Fitting a nanobody to the helices of a hemerythrin domain

An arginine near the end of the target chain offers a binder two things: a charged tip that donates hydrogen bonds and a long stem to lean against. It sits on a helical face of a hemerythrin HHE cation binding domain-containing protein from Rhodanobacteraceae. Every structure and binding effect described here is a computational prediction, not a measurement.

The target sequence: MSETIFEALRESHATQRSLVRKLQRSEPGPHRVELFTALRIELAAHEAAEERYLYVPMLMDDRGLHSSRDALADHHKMDDLIEEMQTRNHAGRSWTANLAKLSEELHDHLREEEKIFFQLAGKILTAPQKTGLAKKYRKDFAAHEKRLRAE

The starting nanobody: QVQLQESGGGTVQPGGSLKLSCSAAPEKYIRLFSMGWFRQAPGQEREFVAGIGLILGVTYYADSVKGRFTISRDNAMNAVYLQMNSVKAEDTAVYYCAAARELLPEFRPEDMDYWGQGTQVTVSS

Co-folded model of the target and the binder:
């Protein structure tokens, strides 16, 4: 069976959860900087490709409008936290507090998305759309990831 | 639990090429692991050959193989590869795939969480 957009997105969700968990137990230093870099790139590539190849199609259907707007707002909130966390040493009480906020926002967003939004999208999207969007998501994700690593 | 399975070992002439593969089961996302190749010749300690870090995929090589061997990861195939080029007699060994759940500053045998059974590579004329 061909991969659906939901399977492709769940792979990135697993990556995000793993990185946040590792960050929460990390000590300041190069290791933490590398973990945070990995999370920042993963989130940016995931959000860009997900917005284009899941949220946009869902915004075109009245049934998907409210959930799509809420999901976009969650992305903006996490982006703001990530931006605040781009410090030289990734350390201190403020950084740690922002990591805790990001972790909470991320886990809540992913859980609600997988439990609610994906189920709604499964009813709205056709089978050809689910597999076609997966291919587009994967290509777009890879292009974003490559660009961000080069920066 | 993760079970690592190596394949692609065999006999190769000096100067030749060989590609080793490592698959992980039932792990769904091999990119979540730091992956390494190690080797052990008879009477020697297991030594690091090449590694690839989790997620970002930063690669590392032992000095003895730099420029000749390439480690790579294919997330779609859920596999890690070791491309061995310009092989020498000293590359003869059992090659092991290994995985760790953490991002590693060094690829030491004691830091690896899972090991494959090994595959023999023999460089001979």
């Amino acid at each position: 069976m061909s991969e659906t957009i939901f399977e492709a997105l769940r792979e990135s969700h697993a990556t995000q959860r793993s990185l946040v968990r590792k960050l929460q137990r990390s000590e300041p230093g190069p290791h933490r900087v590398e973990l945070f870099t990995a999370l920042r790139i993963e989130l940016a590539a995931h959000e860009a490709a997900e917005e284009r190849y899941l949220y946009v199609p869902m915004l075109m259907d009245d049934r998907g409008l409210h959930s799509s707007r809420d999901a976009l707002a969650d992305h903006h909130k996490m982006d703001d936290l990530i931006e605040e966390m781009q410090t030289r040493n990734h350390a201190g009480r403020s950084w740690t507090a922002n990591l805790a906020k990001l972790s909470e926002e991320l886990h809540d967003h992913l859980r609600e998305e997988e439990k609610i939004f994906f189920q709604l999208a499964g009813k709205i999207l056709t089978a050809p759309q689910k597999t076609g969007l997966a291919k587009k998501y994967r290509k777009d994700f890879a292009a974003h990831e490559k660009r961000l690593r080069a920066e | 639990q993760v079970q690592l399975q190596e394949s692609g070992g065999g006999t190769v002439q000096p100067g030749g090429s060989l590609k080793l593969s490592c698959s992980a089961a039932p792990e769904k996302y091999i990119r979540l692991f730091s992956m390494g190749w190690f080797r052990q010749a008879p009477g020697q300690e297991r030594e690091f050959v090449a590694g690839i870090g989790l997620i970002l995929g930063v690669t590392y090589y032992a000095d003895s193989v730099k420029g000749r061997f390439t480690i790579s990861r294919d997330n779609a195939m859920n596999a890690v590869y070791l491309q061995m080029n310009s092989v020498k007699a000293e590359d003869t060994a059992v090659y092991y795939c290994a995985a760790a759940r953490e991002l590693l500053p060094e690829f030491r045998p004691e830091d690896m969480d899972y090991w494959g059974q090994g595959t023999q590579v023999t460089v001979s004329s």

Numbering is sequential along each chain, with no antibody scheme. That arginine, the target's Arg149, initially makes backbone hydrogen bonds with Ile55 and Leu56 in the binder's CDR2 loop. In CDR1, Arg31 pairs with the target's Glu42 and Glu145, while CDR3 reaches the target's Lys22, Arg25 and His31. All swaps are in the binder, and each variant builds on the best so far, the working design.

If Leu103Met is tested, it should come out behind the working design. This CDR3 leucine rests against the target's His31, Glu34 and Leu35, and the methionine variant has no reliable placement. A compact, branched side chain may fit here better than a flexible one.

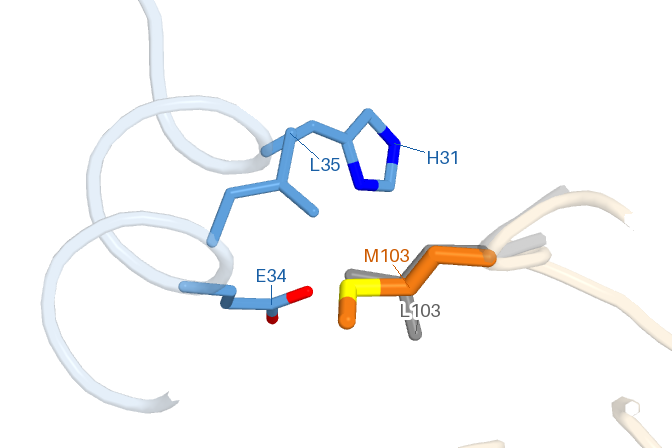
Leu103Met beside target His31, Glu34 and Leu35, with the old side chain gray, the new one orange and target residues blue. Dashes in these pictures mark polar contacts in a single prediction; the discussion ignores those that don't recur across predictions.

Leu56Asp+Arg101Tyr, in CDR2 and CDR3, is predicted to strongly disfavor binding. Leu56 lies against the target's Ala38 and Arg149, and Arg101 makes a backbone hydrogen bond with its Lys22. The variant cannot be placed with confidence. Putting a charge against alanine could be costly, but either swap may be responsible.

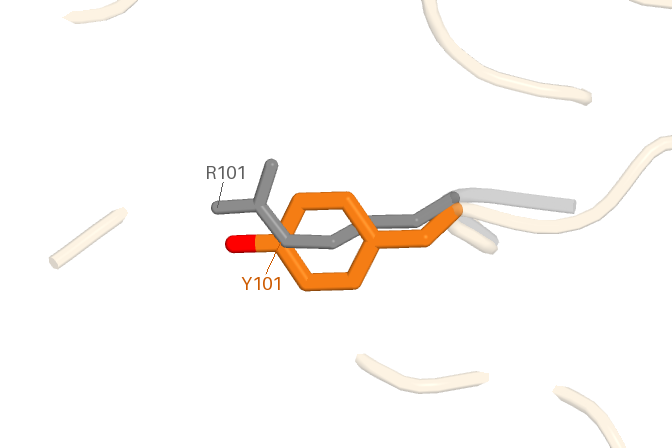
Arg101Tyr laid onto the earlier pose, with no target residue near enough to draw.

With Arg101Lys in place, the target is expected to be engaged worse than by the working design, and the binding position becomes uncertain. Lysine keeps the charge, and the original bond to the target's Lys22 involves backbone, so the contacts do not explain the loss.

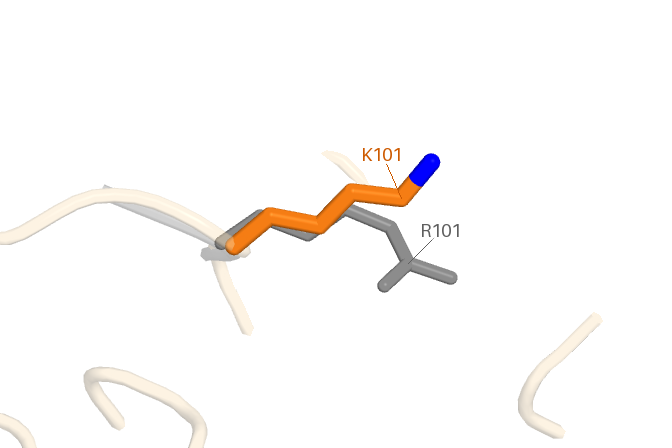
Arg101Lys, with no target residue within drawing range.

The predicted affinity conferred by Pro105Asp exceeds that of the working design. Proline makes no lasting contact from this CDR3 position, whereas aspartate touches the target's His31 and hydrogen-bonds to it. A short carboxylate is a natural partner for a histidine ring. The binder's Leu54 also settles against the target's Lys22. Asp105 is carried forward.

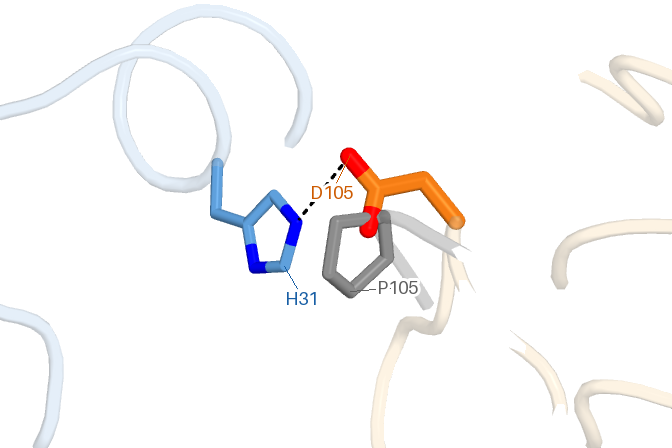
Pro105Asp next to target His31.

For the binder carrying Arg31Tyr+Leu54Asp, modelled association is heavily disfavored relative to the working design. Arg31 has a hydrogen bond to the target's Thr15 and a salt bridge to its Glu42, and Leu54 leans on its Lys22. No dependable complex emerges. Tyrosine cannot form that salt bridge and aspartate offers little greasy surface, so both are suspects.

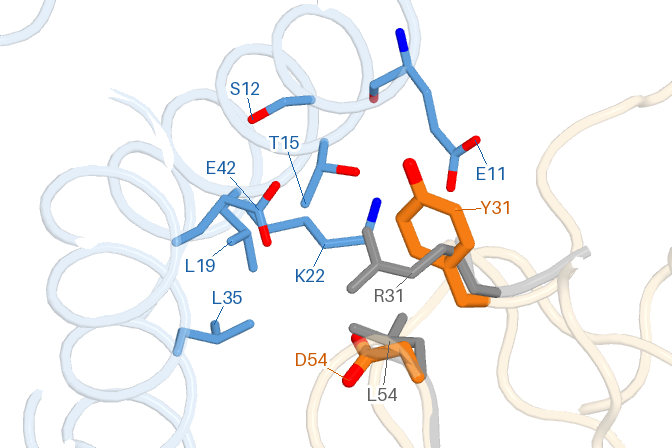
Arg31Tyr+Leu54Asp laid onto the earlier pose, near target Thr15, Lys22 and Glu42.

If Leu54Thr+Val58Ile is tested, it should fall far behind the working design. In CDR2, Leu54 contacts the target's Lys22, while Val58 only grazes its Glu34. The variant finds no clear seat. Threonine may be too short to cover the lysine's stem, though the added bulk at 58 could also matter.

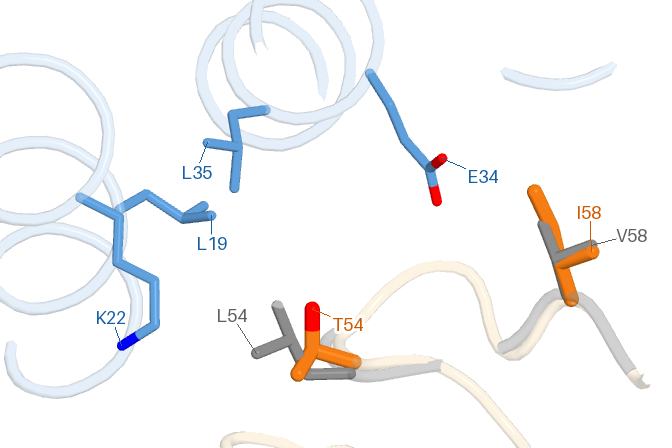
Leu54Thr+Val58Ile laid onto the earlier pose, near target Leu19, Lys22, Glu34 and Leu35.

Leu54Ile+Ile55Asn within CDR2 is computed to sharply disfavor binding, leaving the docking unresolved. Ile55 normally nestles against the target's Thr15, Leu19 and Ala38, a largely nonpolar patch where an amide would have few partners. Leu54 changes shape too, so the asparagine cannot take all the blame.

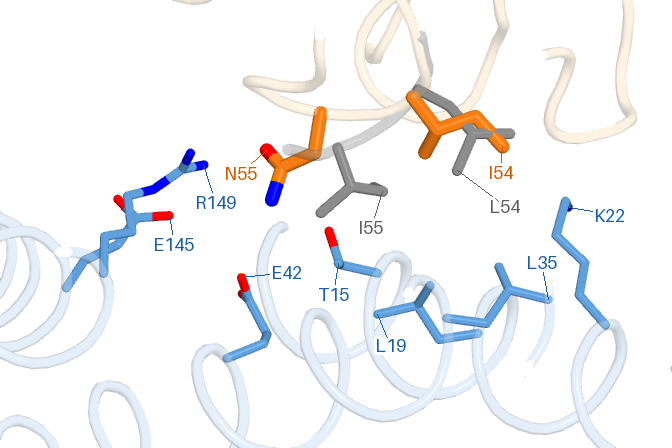
Leu54Ile+Ile55Asn laid onto the earlier pose, near target Thr15, Leu19 and Lys22.

With Ile55Met+Leu103Glu in place, the target should be engaged far worse than by the working design. Two hydrophobic contacts change at once, and no convincing arrangement results. Methionine alters the shape facing the target's Leu19 and Ala38, while glutamate would bring a negative charge beside its Glu34, a plausible source of repulsion.

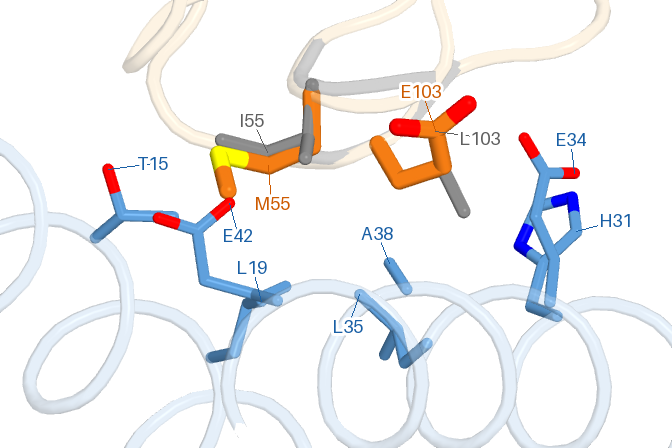
Ile55Met+Leu103Glu laid onto the earlier pose, near target Leu19, Glu34, Leu35 and Ala38.

The expected affinity with Glu102Gln trails that of the working design. This CDR3 glutamate forms a salt bridge with the target's Arg25, whereas glutamine merely brushes its Leu65. The binder shifts, and Leu103 and Asp105 both let go of the target's His31. Since the side chains are similar in size, the charge seems to hold the loop in position.

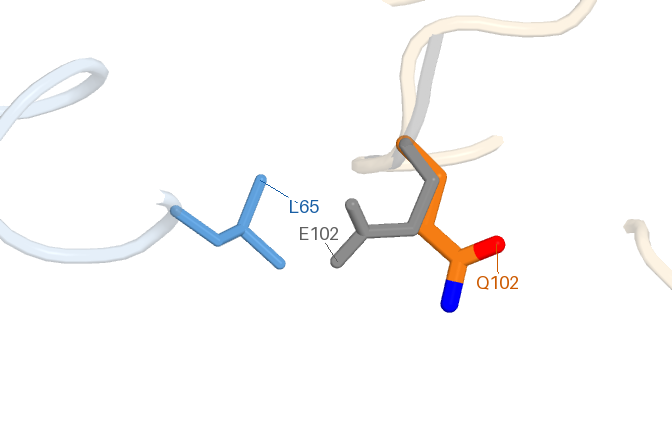
Glu102Gln near target Leu65, with the old binder laid onto the new pose.

For the binder carrying Asp105Glu, predicted association is disfavored relative to the working design. Glutamate still touches the target's His31 but loses the hydrogen bond, and its longer reach brings it near the like-charged Glu34 of the target. That apparently outweighs a contact gained between the binder's Leu56 and the target's Arg149.

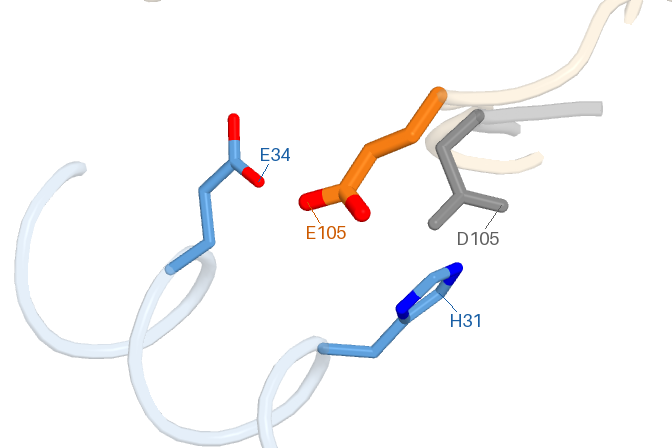
Asp105Glu beside target His31 and Glu34.

If Arg31Tyr+Asp105Gly is tested, it should finish far behind the working design. The swaps remove the side chains that bond to the target's Thr15 and Glu42 at one end of the site and its His31 at the other. The placement becomes doubtful, and the two losses cannot be separated.

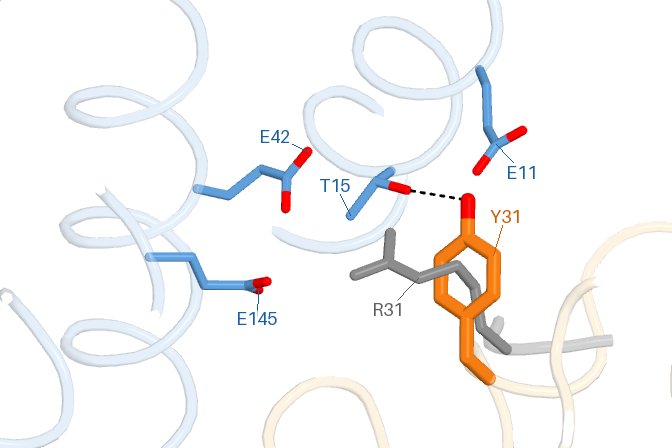
Arg31Tyr near target Glu11, Thr15, Glu42 and Glu145.

Met112Leu within CDR3 is predicted to favor binding. Neither residue makes sustained contact with the target, so the interface offers no explanation, though leucine might steady the loop from within. Leu112 joins the working design.

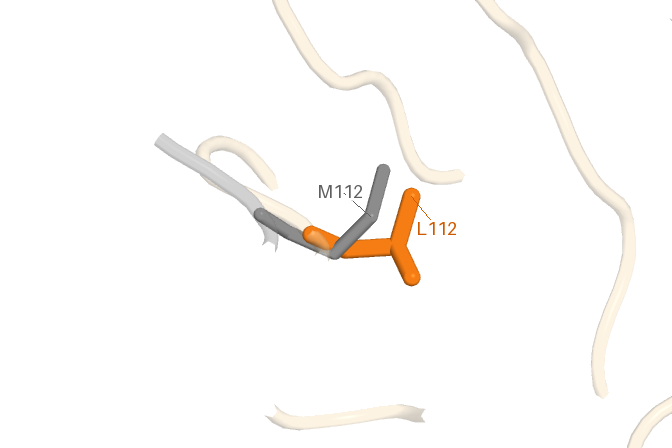
Met112Leu, with no target residue close enough to show.

With Tyr29Gly+Phe33Tyr in place, the target is expected to be engaged far better than by the working design. In CDR1, Tyr29 rests on the target's Glu11 and Ala14, whereas glycine only skims Glu11. Phe33 has no regular partner, but tyrosine lightly meets the target's Thr15, Ala38, Glu42, Glu145 and Arg149.

The binder also moves. Its Arg31, Leu32 and Ile55 leave the target's Thr15. Arg31 gains a salt bridge to the target's Glu145 and lies against its Phe141, and Leu32 makes a backbone hydrogen bond to its Arg149. This reseating probably explains the gain, though neither swap can be credited alone. Both are kept.

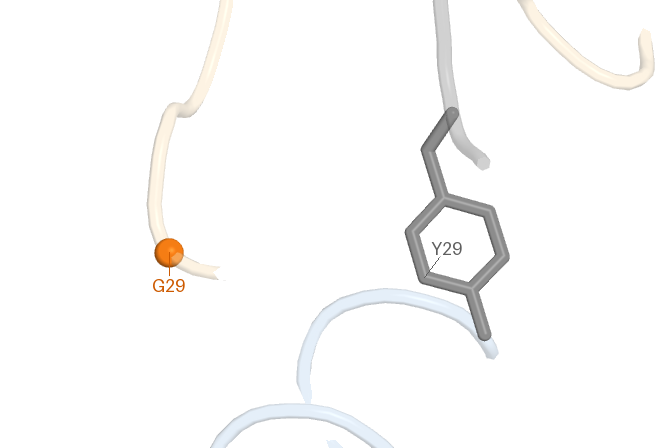
Tyr29Gly, with the old binder laid onto the new pose and no target residue near enough to draw.

The modelled affinity conferred by Tyr33Phe+Asp105Glu roughly equals that of the working design, which stays unchanged. Without the hydroxyl, residue 33 loses its faint contacts with the target's Glu42 and Glu145, and the binder's Arg31 comes near the like-charged Arg149 of the target. In this pose, either acid at 105 simply rests on the target's His31, which may be why length now seems to matter less.

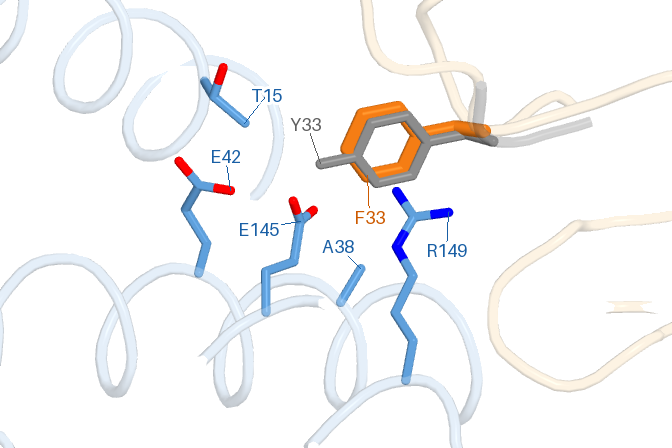
Tyr33Phe among target Thr15, Ala38, Glu42, Glu145 and Arg149.

For the binder carrying Leu32Pro, computed association is less favorable than for the working design. The backbone bond to the target's Arg149 survives, and the binder's Tyr33 even sits more firmly against the target. The contacts do not account for the decline; proline may strain CDR1.

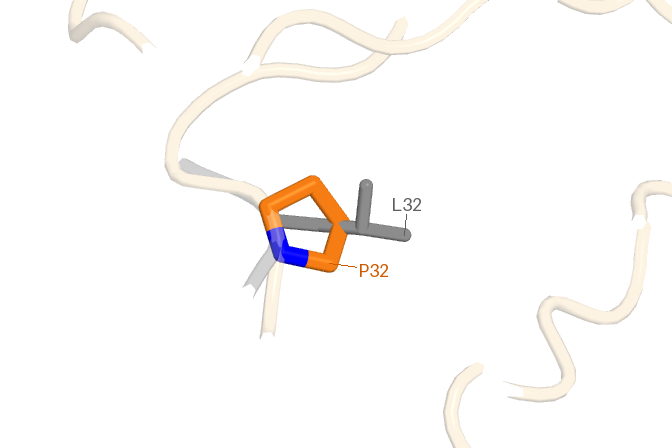
Leu32Pro, with no target residue close enough to appear.

If Leu104Met is tested, it should come out about level with the working design. Both side chains just brush the target's His31 from CDR3, so little seems to depend on their shape. Leucine stays.

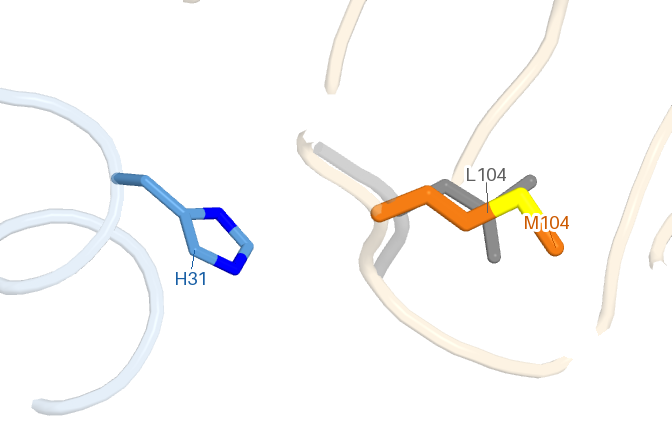
Leu104Met near target His31.

Tyr33Phe+Leu103Gln, in CDR1 and CDR3, is predicted to disfavor binding. Glutamine keeps leucine's contacts with the target's Glu34 and Leu35 and adds a hydrogen bond to Glu34. Phe33 remains in light contact, while the binder's Arg31 regains the target's Thr15 but again approaches its Arg149. A polar group against Leu35 may cost more than the new bond repays, though neither swap is isolated.

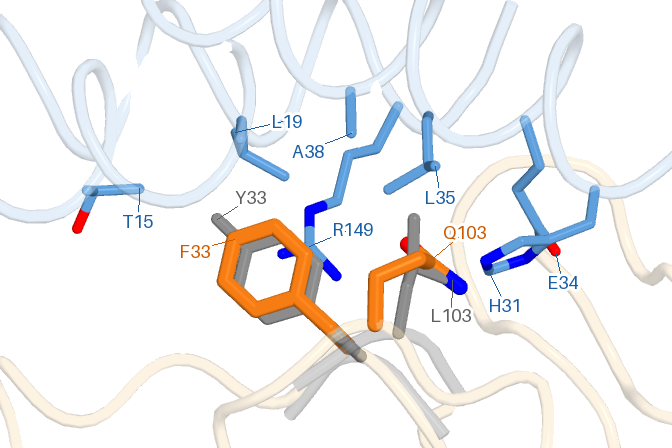
Tyr33Phe+Leu103Gln near target Thr15, Glu34, Leu35, Ala38 and Arg149.

The best design overall carries Tyr29Gly+Phe33Tyr+Pro105Asp+Met112Leu. Its predicted binding is far better than the starting nanobody's, and its interface is modelled with confidence.

The final sequence: QVQLQESGGGTVQPGGSLKLSCSAAPEKGIRLYSMGWFRQAPGQEREFVAGIGLILGVTYYADSVKGRFTISRDNAMNAVYLQMNSVKAEDTAVYYCAAARELLDEFRPEDLDYWGQGTQVTVSS

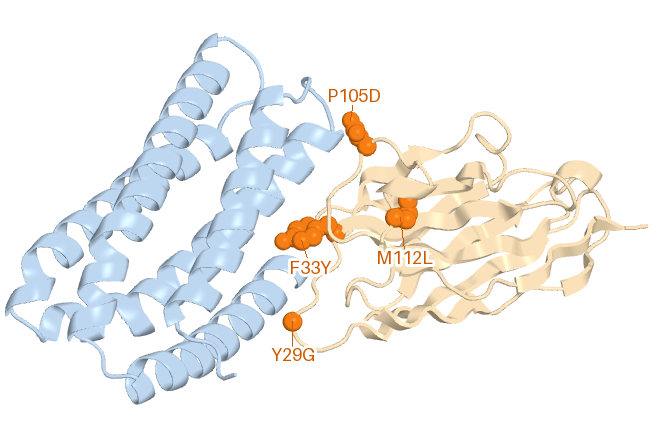
The whole final complex, with the target pale blue, the binder pale orange and side chains that differ from the start as orange spheres.

The predictions favor a binder with charged anchors around a hydrophobic middle. Arginine at 31 bridges the target's Glu42 and Glu145, and glutamate at 102 pairs with a basic target residue, Lys22 in the final pose. Between them, Ile55, Leu56 and Val58 cover the target helix from Pro30 to Ala38, with CDR2 backbone bonds to Glu34, and Leu103 rests on its Glu34 and Leu35. The target's His31 takes a hydrogen bond from Tyr60 and contact from an acid at 105. Its Arg149 is held by the backbone of Leu32 and flanked by Ile55 and framework Met77.

The models also prefer glycine at 29 together with an aromatic ring at 33, and leucine at 112. They argue against neutralizing Glu102, replacing Arg101 or Leu103, and putting proline at 32. Removing Arg31 or adding polar side chains at 54 to 56 also looks risky, although that evidence comes only from paired swaps.